The target is the Bacteriophage Lambda NinG protein, from Bacteroidota; the chain used here may be only one domain of it.

Target sequence: MEASIIRHYHNKSISQLIKLATKYFNNFIRQRGTSGGYFTCISCGRTQSISQLNAGHFYSAGAHAVTRFDEDNTWEQCIRCNLHLHGNLTYYRKGLEQKIGLNRLRKLDEKIAMSRHTHFRWDRFSLIEIIERYKSKVL

The starting binder is a nanobody, numbered here sequentially along the chain rather than by an antibody scheme: QVQLVESGGGLVRTGGSLRLSCAASGSIFSFFYMKWYRQAPGLQREWIATIARNGFTNYASSVEGRFTGSRENEETVYLYLNNLEPEDTAVYYCEVWSSDDNRHYWGQGTQVTVSS

Folding the sequences together gives this model.
């Protein structure tokens, strides 16, 4: 990664970098899940206008830092399922099986299980790399 | 690459019925939802039906009860249009999302015209 890119983020804290990375990552997830102004919710299976669209995490970002920016862990989800049904996780998992298959879902589960034995934290350079990666994908 | 071909459009009188089909093909082929949209002249494209791999369906309120989607196989879905009205006149498109390349694919569309 070029030194000029690293210097661009010099004055941002880790917390500010996480917030910026989350913005670009979630925008990518929303764009990936949208066609013709609509999306189909990963958990309830209903197709809805993008006004109802969240980037929903299967393993929550607050509880599982290691999967916060994992593309297999994050899919299009409606506001009702994400907020009012607290992620609707039983049906989310069923949707994941259809989206990524059992092998990738097992790998996601293993990633979480392994992370319980570490003190995983996002570092500055990894966050900048995430920001730059998803910034280019949204445009 | 995924290619989609819609067929079954045509001219029909009010109250009539049509069956549309959407056939997908390509070297790598994965679709979880096949969706139907339509676009009337001068209007934005609107979503009308979703058919999931397992056969689950959901519909826009404008067509619910009149239109029925079904899956023939992994590559082909149908849309049965019943009790057609002049307001149903549009080009009908199918759309899929491919997990292999994270792209949405559209067919060329099939014209449905409903006369009074």
């Amino acid at each position: 990664m070029e030194a000029s890119i690293i210097r661009h983020y010099h004055n941002k804290s880790i917390s500010q970098l996480i917030k910026l990375a989350t913005k670009y990552f979630n925008n990518f997830i929303r764009q990936r899940g949208t066609s013709g102004g609509y999306f189909t919710c990963i958990s309830c299976g209903r197709t809805q206008s993008i006004s109802q669209l969240n980037a929903g995490h299967f393993y929550s970002a607050g509880a599982h830092a290691v999967t916060r920016f994992d593309e297999d862990n994050t899919w299009e989800q409606c506001i009702r399922c994400n907020l009012h049904l607290h992620g609707n996780l039983t049906y989310y998992r069923k949707g994941l099986e259809q989206k990524i298959g059992l092998n990738r879902l097992r790998k996601l589960d293993e990633k979480i299980a392994m992370s319980r034995h570490t003190h995983f934290r996002w570092d500055r350079f990894s966050l900048i790399e995430i920001i730059e990666r998803y910034k280019s994908k949204v445009l | 690459q995924v290619q989609l071909v819609e067929s079954g459009g045509g001219l029909v009188r009010t109250g009539g019925s049509l069956r549309l089909s959407c056939a997908a093909s390509g070297s790598i082929f994965s679709f979880f939802y096949m969706k139907w949209y339509r676009q009337a002249p001068g209007l934005q494209r609107e979503w009308i039906a979703t058919i999931a791999r397992n056969g689950f369906t959901n519909y826009a309120s404008s067509v619910e009860g009149r239109f029925t989607g079904s899956r023939e196989n992994e590559e082909t879905v149908y849309l049965y249009l019943n009790n057609l009205e002049p307001e149903d006149t549009a080009v009908y498109y199918c759309e899929v999302w491919s997990s292999d390349d994270n792209r949405h694919y559209w067919g060329q569309g099939t014209q449905v015209t409903v006369s009074s």

Everything below, structures and outcomes alike, was computed; none of it was measured in an assay.

## Round 1: Arg53Val

Arg53Val, in CDR2, was predicted to make binding weaker. In the starting nanobody, Arg53 only just reached the target's Gln98, and valine did no better. Elsewhere, the binder's Trp106 lost its packing against the target's Gly36. Arginine is long and charged, with several groups able to hydrogen bond, while valine is short and greasy. The mutation may therefore have removed a side chain with more to offer a polar neighbor like glutamine, though the contacts show little direct change. The starting design remained the parent sequence.

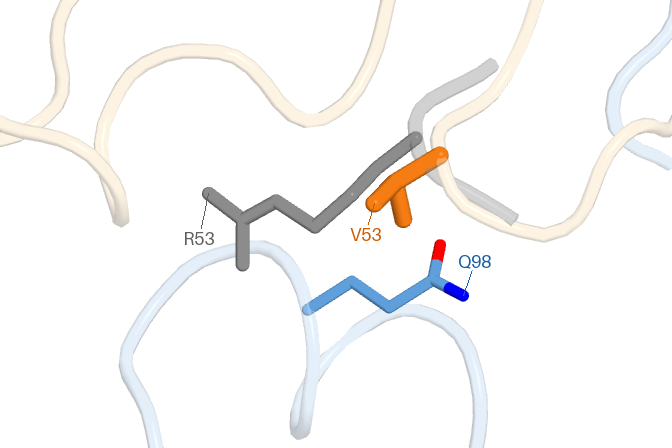
Close-up of Arg53Val in the binder, with the old side chain in gray, the new one in orange and the target's Gln98 in blue. The close-ups each come from a single predicted structure, whose polar contacts are dashed; the text goes by what most predictions agree on, which may be fewer bonds.

## Round 2: Asn58Leu

Asn58Leu, also in CDR2, was likely a major setback. Asn58 had used its side chain to hydrogen bond to the backbone of the target's Gly45 and Thr47, a strand segment. With leucine the model found no placement of the binder it could trust, so there were no new contacts to read. Leucine's side chain cannot hydrogen bond at all, which probably left those backbone groups without a partner. The parent sequence did not change.

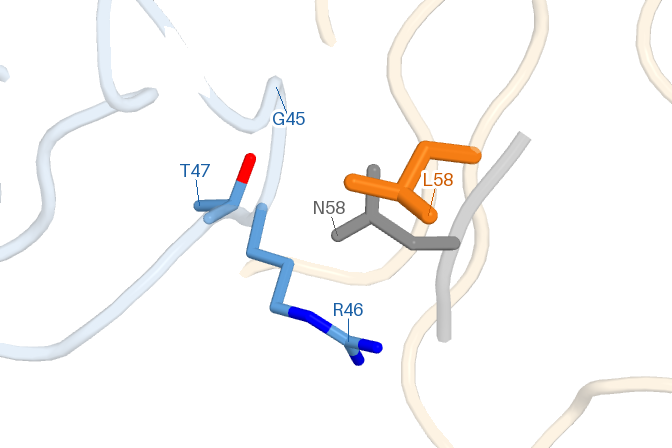
Close-up of Asn58Leu in the binder, with the target's Gly45, Arg46 and Thr47.

## Round 3: Thr50Ser

Thr50Ser, compared with the parent sequence, was predicted to reduce affinity for the target sharply. Thr50, in CDR2, had hydrogen bonded to the target's Thr47. Serine keeps the hydroxyl and loses only a methyl group, yet the predicted complex no longer settled into a reliable arrangement. The hydroxyl alone was evidently not enough in the model; the small methyl may help fill the space here. Threonine stayed in the parent sequence.

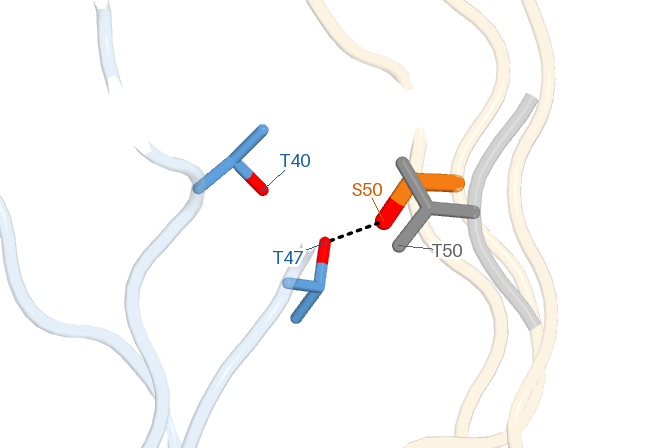
Close-up of Thr50Ser in the binder, with the target's Thr40 and Thr47.

## Round 4: Tyr33Gly

Predicted engagement of the target by the Tyr33Gly variant waned severely. Tyr33, in CDR1, had packed against the target's Thr40. Glycine has no side chain to take over that role, and the model offered no dependable binding arrangement. Losing a large aromatic surface is the likeliest reason. Glycine can also make a loop more flexible, but the contacts cannot show whether that mattered. Tyrosine was retained.

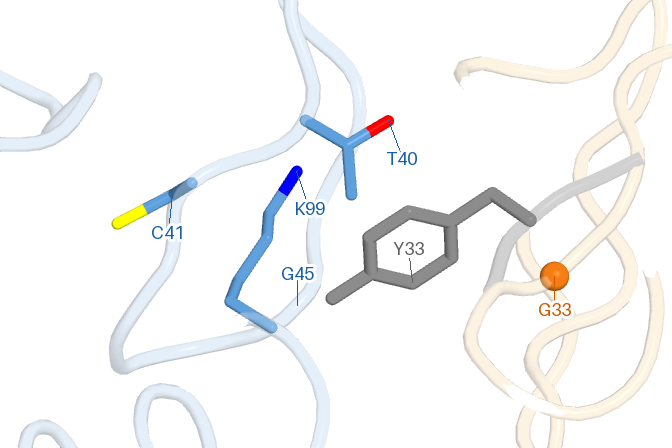
Close-up of Tyr33Gly in the binder, with the target's Thr40, Cys41, Gly45 and Lys99.

## Round 5: Asn58Ser

Asn58Ser was predicted to make binding weaker, though by less than leucine had at the same position. The hydrogen bonds from Asn58 to the backbone of the target's Gly45 and Thr47 disappeared, and serine held no lasting contact of its own. Serine is polar and can hydrogen bond, but it is shorter than asparagine, so it may simply not have reached. Asparagine was kept.

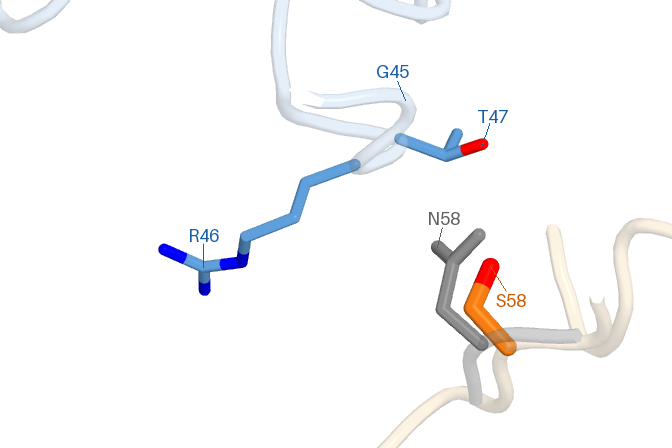
Close-up of Asn58Ser in the binder, with the target's Gly45, Arg46 and Thr47.

## Round 6: Phe29Ser

Phe29Ser, in CDR1, was likely an improvement. Neither the old phenylalanine nor the new serine held a steady contact with the target, and no other contact changed. The interface therefore does not explain the gain. The mutation trades a large, greasy side chain for a small, polar one, and any benefit may lie within the binder itself, but that is a guess. Phe29Ser was carried forward into the new parent sequence.

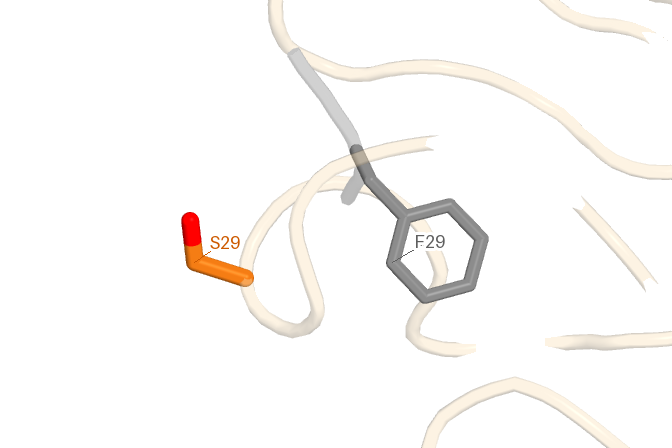
Close-up of Phe29Ser, with the old binder laid onto the new pose and no target residue close enough to be drawn.

## Round 7: Lys35Asn

Lys35Asn, compared with the new parent sequence, was predicted to reduce affinity for the target by a wide margin. Lys35, in CDR1, had hydrogen bonded to the target's Thr40. Asparagine is polar too, but shorter and uncharged, and the model could not place the complex with any assurance. Lost reach is a reasonable explanation, though without a trustworthy structure it remains an inference. Lysine stayed.

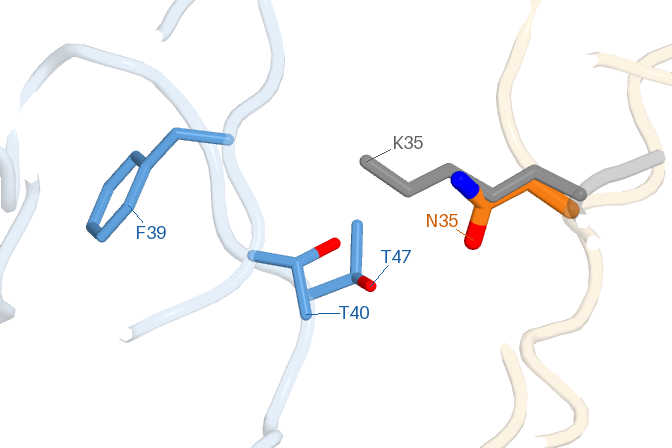
Close-up of Lys35Asn in the binder, with the target's Phe39, Thr40 and Thr47.

## Round 8: Trp97Phe

Engagement of the target by the Trp97Phe variant was predicted to intensify. Trp97, in CDR3, had packed against the target's Trp75 and Lys99. Phenylalanine kept both contacts and added the target's Arg32. Nearby, the binder's Ser99 gained a side-chain hydrogen bond to the backbone of the target's Lys99, and its own backbone bonded to the target's Arg104. Tyr37 also came to pack on the target's Ser35, while Trp106 lost its packing on Gly36. The smaller ring, still aromatic, may have let CDR3 settle more closely. Trp97Phe joined Phe29Ser in the parent sequence.

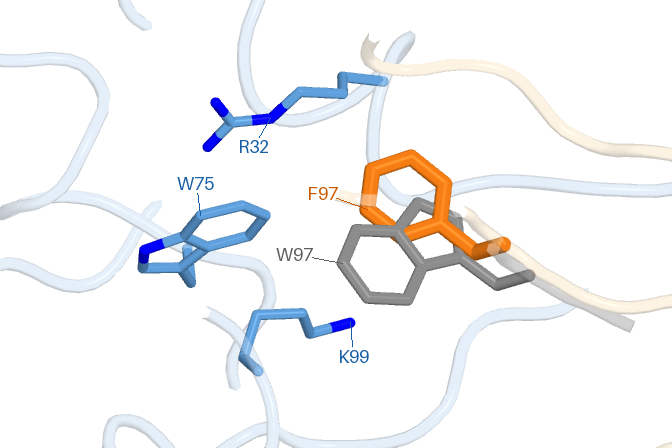
Close-up of Trp97Phe in the binder, with the target's Arg32, Trp75 and Lys99.

## Round 9: Asn58Tyr

Asn58Tyr was predicted to make binding much weaker. Tyrosine packed against the target's Arg46, but the hydrogen bonds to the backbone of Gly45 and Thr47 were gone. Two more hydrogen bonds vanished elsewhere, from the binder's Arg53 to the target's Gln98 and from the binder's Ser99 to the target's Arg104. The bulky ring probably could not sit where the compact asparagine had, and its new packing did not make up the difference. Asparagine remained in place.

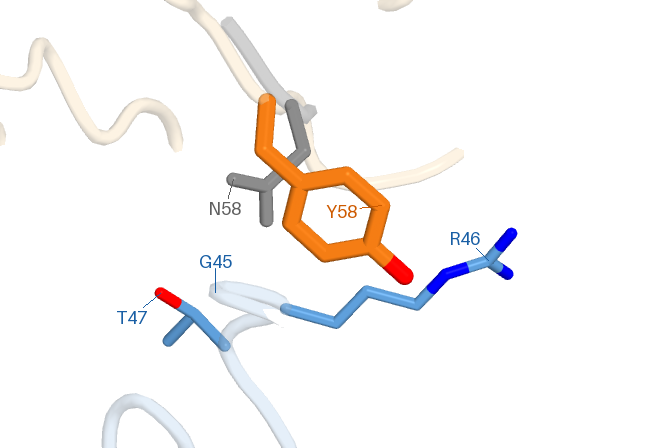
Close-up of Asn58Tyr in the binder, with the target's Gly45, Arg46 and Thr47.

## Round 10: Asp100Arg

Asp100Arg, in CDR3, was likely a wash. Asp100 had formed a salt bridge with the target's Arg104. Arginine put a positive charge near another positive charge, leaving only a marginal contact, and Ser99 lost its hydrogen bond to Arg104 as well. On charge alone one would expect a penalty, and the contacts do not explain its absence. The salt bridge may simply contribute little in the model. The parent sequence was unchanged.

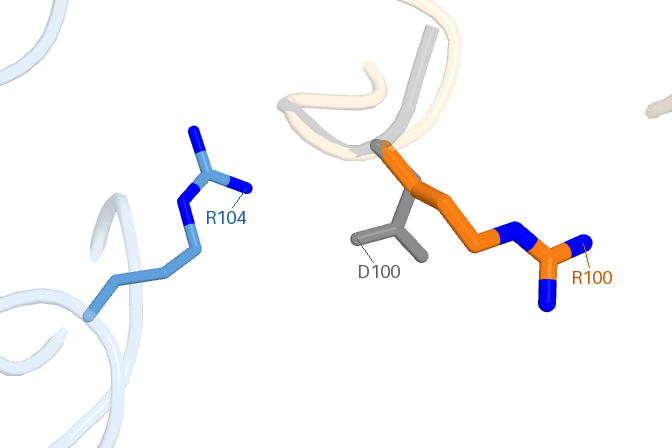
Close-up of Asp100Arg in the binder, with the target's Arg104.

## Round 11: Thr50Tyr

Thr50Tyr, compared with the parent sequence, was predicted to reduce affinity for the target heavily. The hydrogen bond from Thr50 to the target's Thr47 was lost, and the new tyrosine packed on the target's Thr40 instead. Tyr33, which had occupied that spot, lost its contact there. Hydrogen bonds from Arg53 to Gln98 and from Asn58 to the backbone of Thr47 also went, while Trp106 regained packing on Gly36. Tyrosine carries a hydroxyl, as threonine does, so size is the likelier problem. Threonine was kept.

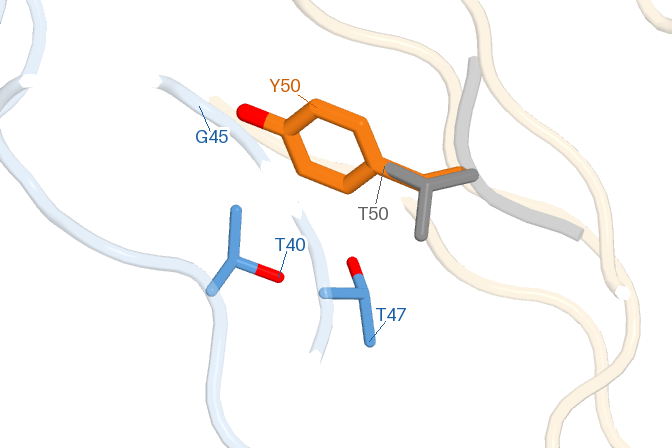
Close-up of Thr50Tyr in the binder, with the target's Thr40, Gly45 and Thr47.

## Round 12: Asp100Leu

Predicted engagement of the target by the Asp100Leu variant persisted essentially unchanged. Uncharged leucine could not form the salt bridge to the target's Arg104 and came only marginally close to it. As with arginine at this position, losing the bridge carried no clear cost, which suggests that the model gives this charge pair little weight. Aspartate stayed in the parent sequence.

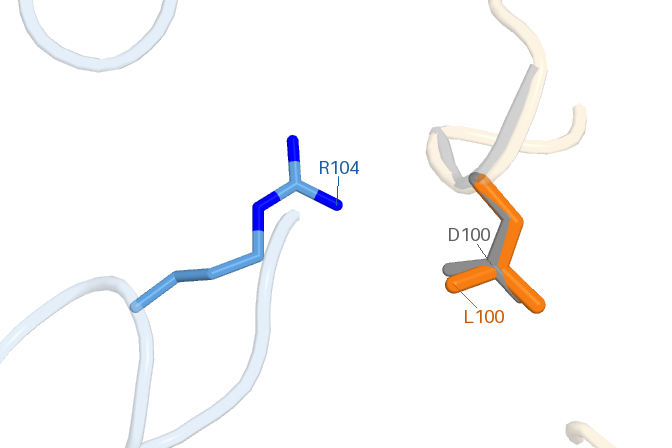
Close-up of Asp100Leu in the binder, with the target's Arg104.

## Round 13: Tyr33Asp

Tyr33Asp was predicted to make binding weaker, a plain loss but not as large as the one seen with glycine. Tyr33's packing on the target's Thr40 shrank to a glancing contact. Arg53 still met the target's Gln98, but by packing rather than hydrogen bonding. Aspartate is small and charged and offers no aromatic surface, which probably explains the loss. Tyrosine held its place.

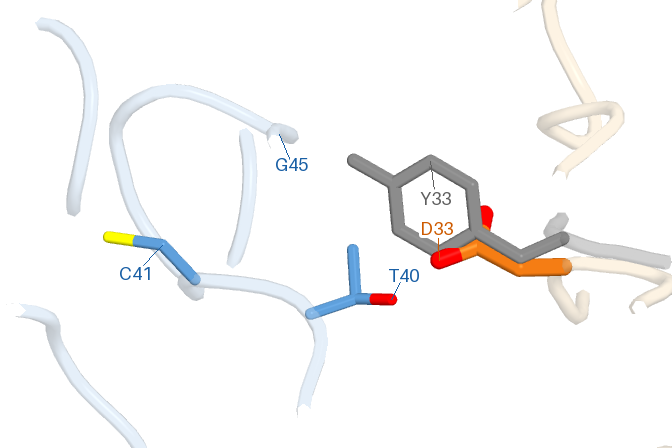
Close-up of Tyr33Asp in the binder, with the target's Thr40, Cys41 and Gly45.

## Round 14: Asn102Ser

Asn102Ser, in CDR3, was likely a wash. Asparagine had packed on the target's Arg32, and serine did the same. Ser99's hydrogen bond and Asp100's salt bridge, both to the target's Arg104, were lost, again without a clear predicted cost. Since both side chains are small and polar, the swap may have been mild enough for the main contact to survive. Asparagine was kept.

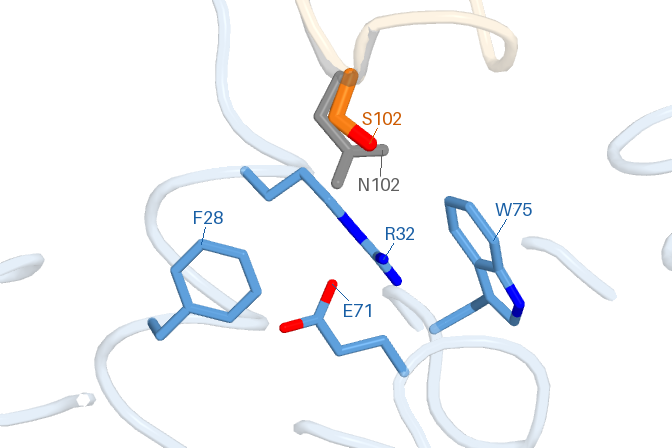
Close-up of Asn102Ser in the binder, with the target's Phe28, Arg32, Glu71 and Trp75.

## Round 15: Ala52Leu

Ala52Leu, compared with the parent sequence, was predicted to enhance affinity for the target. Ala52, in CDR2, had no steady contact, whereas leucine packed on the target's Gly45. Phe32 in CDR1 also gained packing on the target's Ile42, Gly95 and Lys99. In exchange, Tyr37 lost its packing on Ser35, and Arg53 its hydrogen bond to Gln98. The larger greasy side chain probably supplied surface that alanine lacked. Ala52Leu joined Phe29Ser and Trp97Phe in the parent sequence.

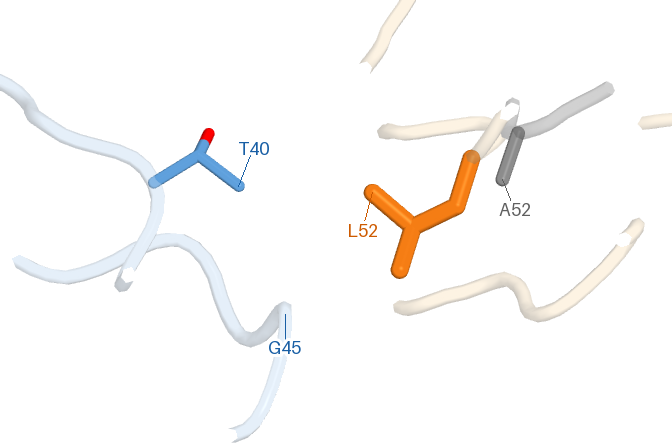
Close-up of Ala52Leu in the binder, with the target's Thr40 and Gly45.

## Round 16: Leu52Pro

Predicted engagement of the target by the Leu52Pro variant waned. Proline made no steady contact, so the packing on the target's Gly45 was lost, along with Phe32's packing on Ile42 and Lys99. Arg53 went back from packing on Gln98 to hydrogen bonding with it. Proline is smaller than leucine and more rigid, so it probably could not cover the same surface. Leucine remained.

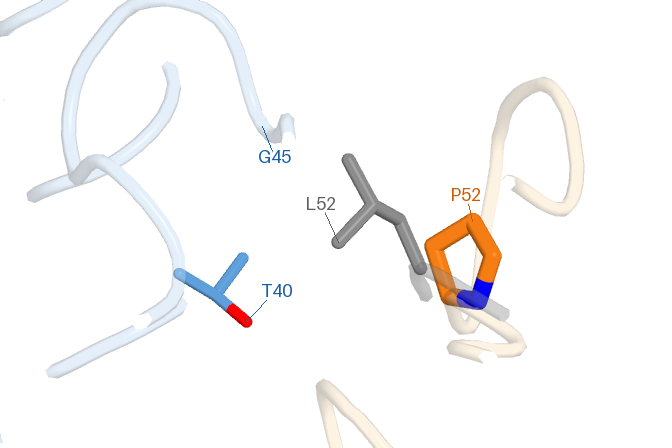
Close-up of Leu52Pro in the binder, with the target's Thr40 and Gly45.

## Round 17: Phe97Ile

Phe97Ile was predicted to make binding far weaker. Phe97 had packed on the target's Arg32 and Trp75; isoleucine kept only a faint touch on Arg32. Phe32 lost its packing on Ile42, Tyr37 one of its hydrogen bonds to Ser35, and Arg53 its packing on Gln98. Isoleucine is greasy but not aromatic, so the flat ring seems to be what this spot needs. Phenylalanine stayed.

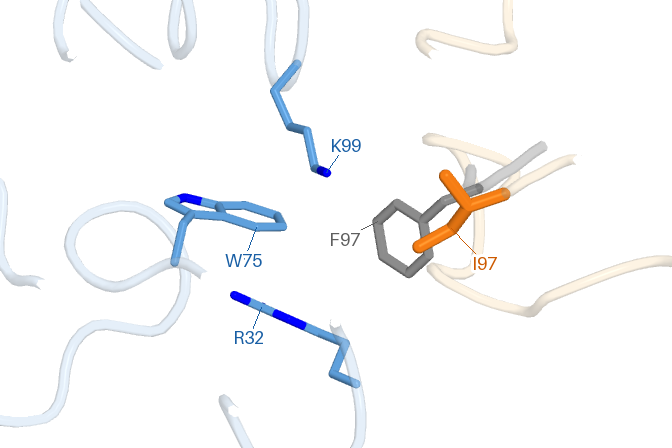
Close-up of Phe97Ile in the binder, with the target's Arg32, Trp75 and Lys99.

## The final design

The best design overall was the parent sequence set in round 15, carrying Phe29Ser + Trp97Phe + Ala52Leu. It was predicted to bind far better than the starting nanobody, with a confidently modelled interface.

Final sequence: QVQLVESGGGLVRTGGSLRLSCAASGSISSFFYMKWYRQAPGLQREWIATILRNGFTNYASSVEGRFTGSRENEETVYLYLNNLEPEDTAVYYCEVFSSDDNRHYWGQGTQVTVSS

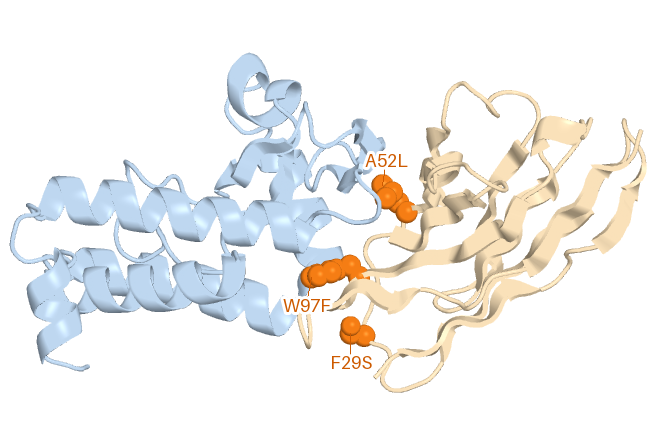
The whole final complex, with the target in pale blue, the binder in pale orange and the side chains that differ from the start as orange spheres.

## What this target wants from a binder

The predictions favor a binder that meets the target's strand segment around Thr40 to Thr47 with side chains of closely matched size and polarity. Position 58 should be asparagine, which hydrogen bonds to the backbone of Gly45 and Thr47; leucine, serine and tyrosine all fell short. Position 50 should be threonine, since both the slightly smaller serine and the much larger tyrosine were heavily penalized. Position 33 calls for an aromatic side chain against Thr40, not glycine or aspartate. Lysine suits position 35, though only one alternative was tried.

Next to this segment, position 52 rewards a greasy side chain large enough to pack on Gly45: leucine was favored over both alanine and proline. In CDR3, position 97 wants an aromatic ring against Arg32 and Trp75, with phenylalanine favored over tryptophan and isoleucine strongly disfavored.

Other positions leave more room. Replacing Asp100 or Asn102 made little predicted difference, so a salt bridge to Arg104 looks optional, however attractive it appears. Arginine was favored over valine at position 53, but that was tested only once, in the starting design. Serine was favored over phenylalanine at position 29 without touching the target, a reminder that contacts alone do not account for every predicted gain.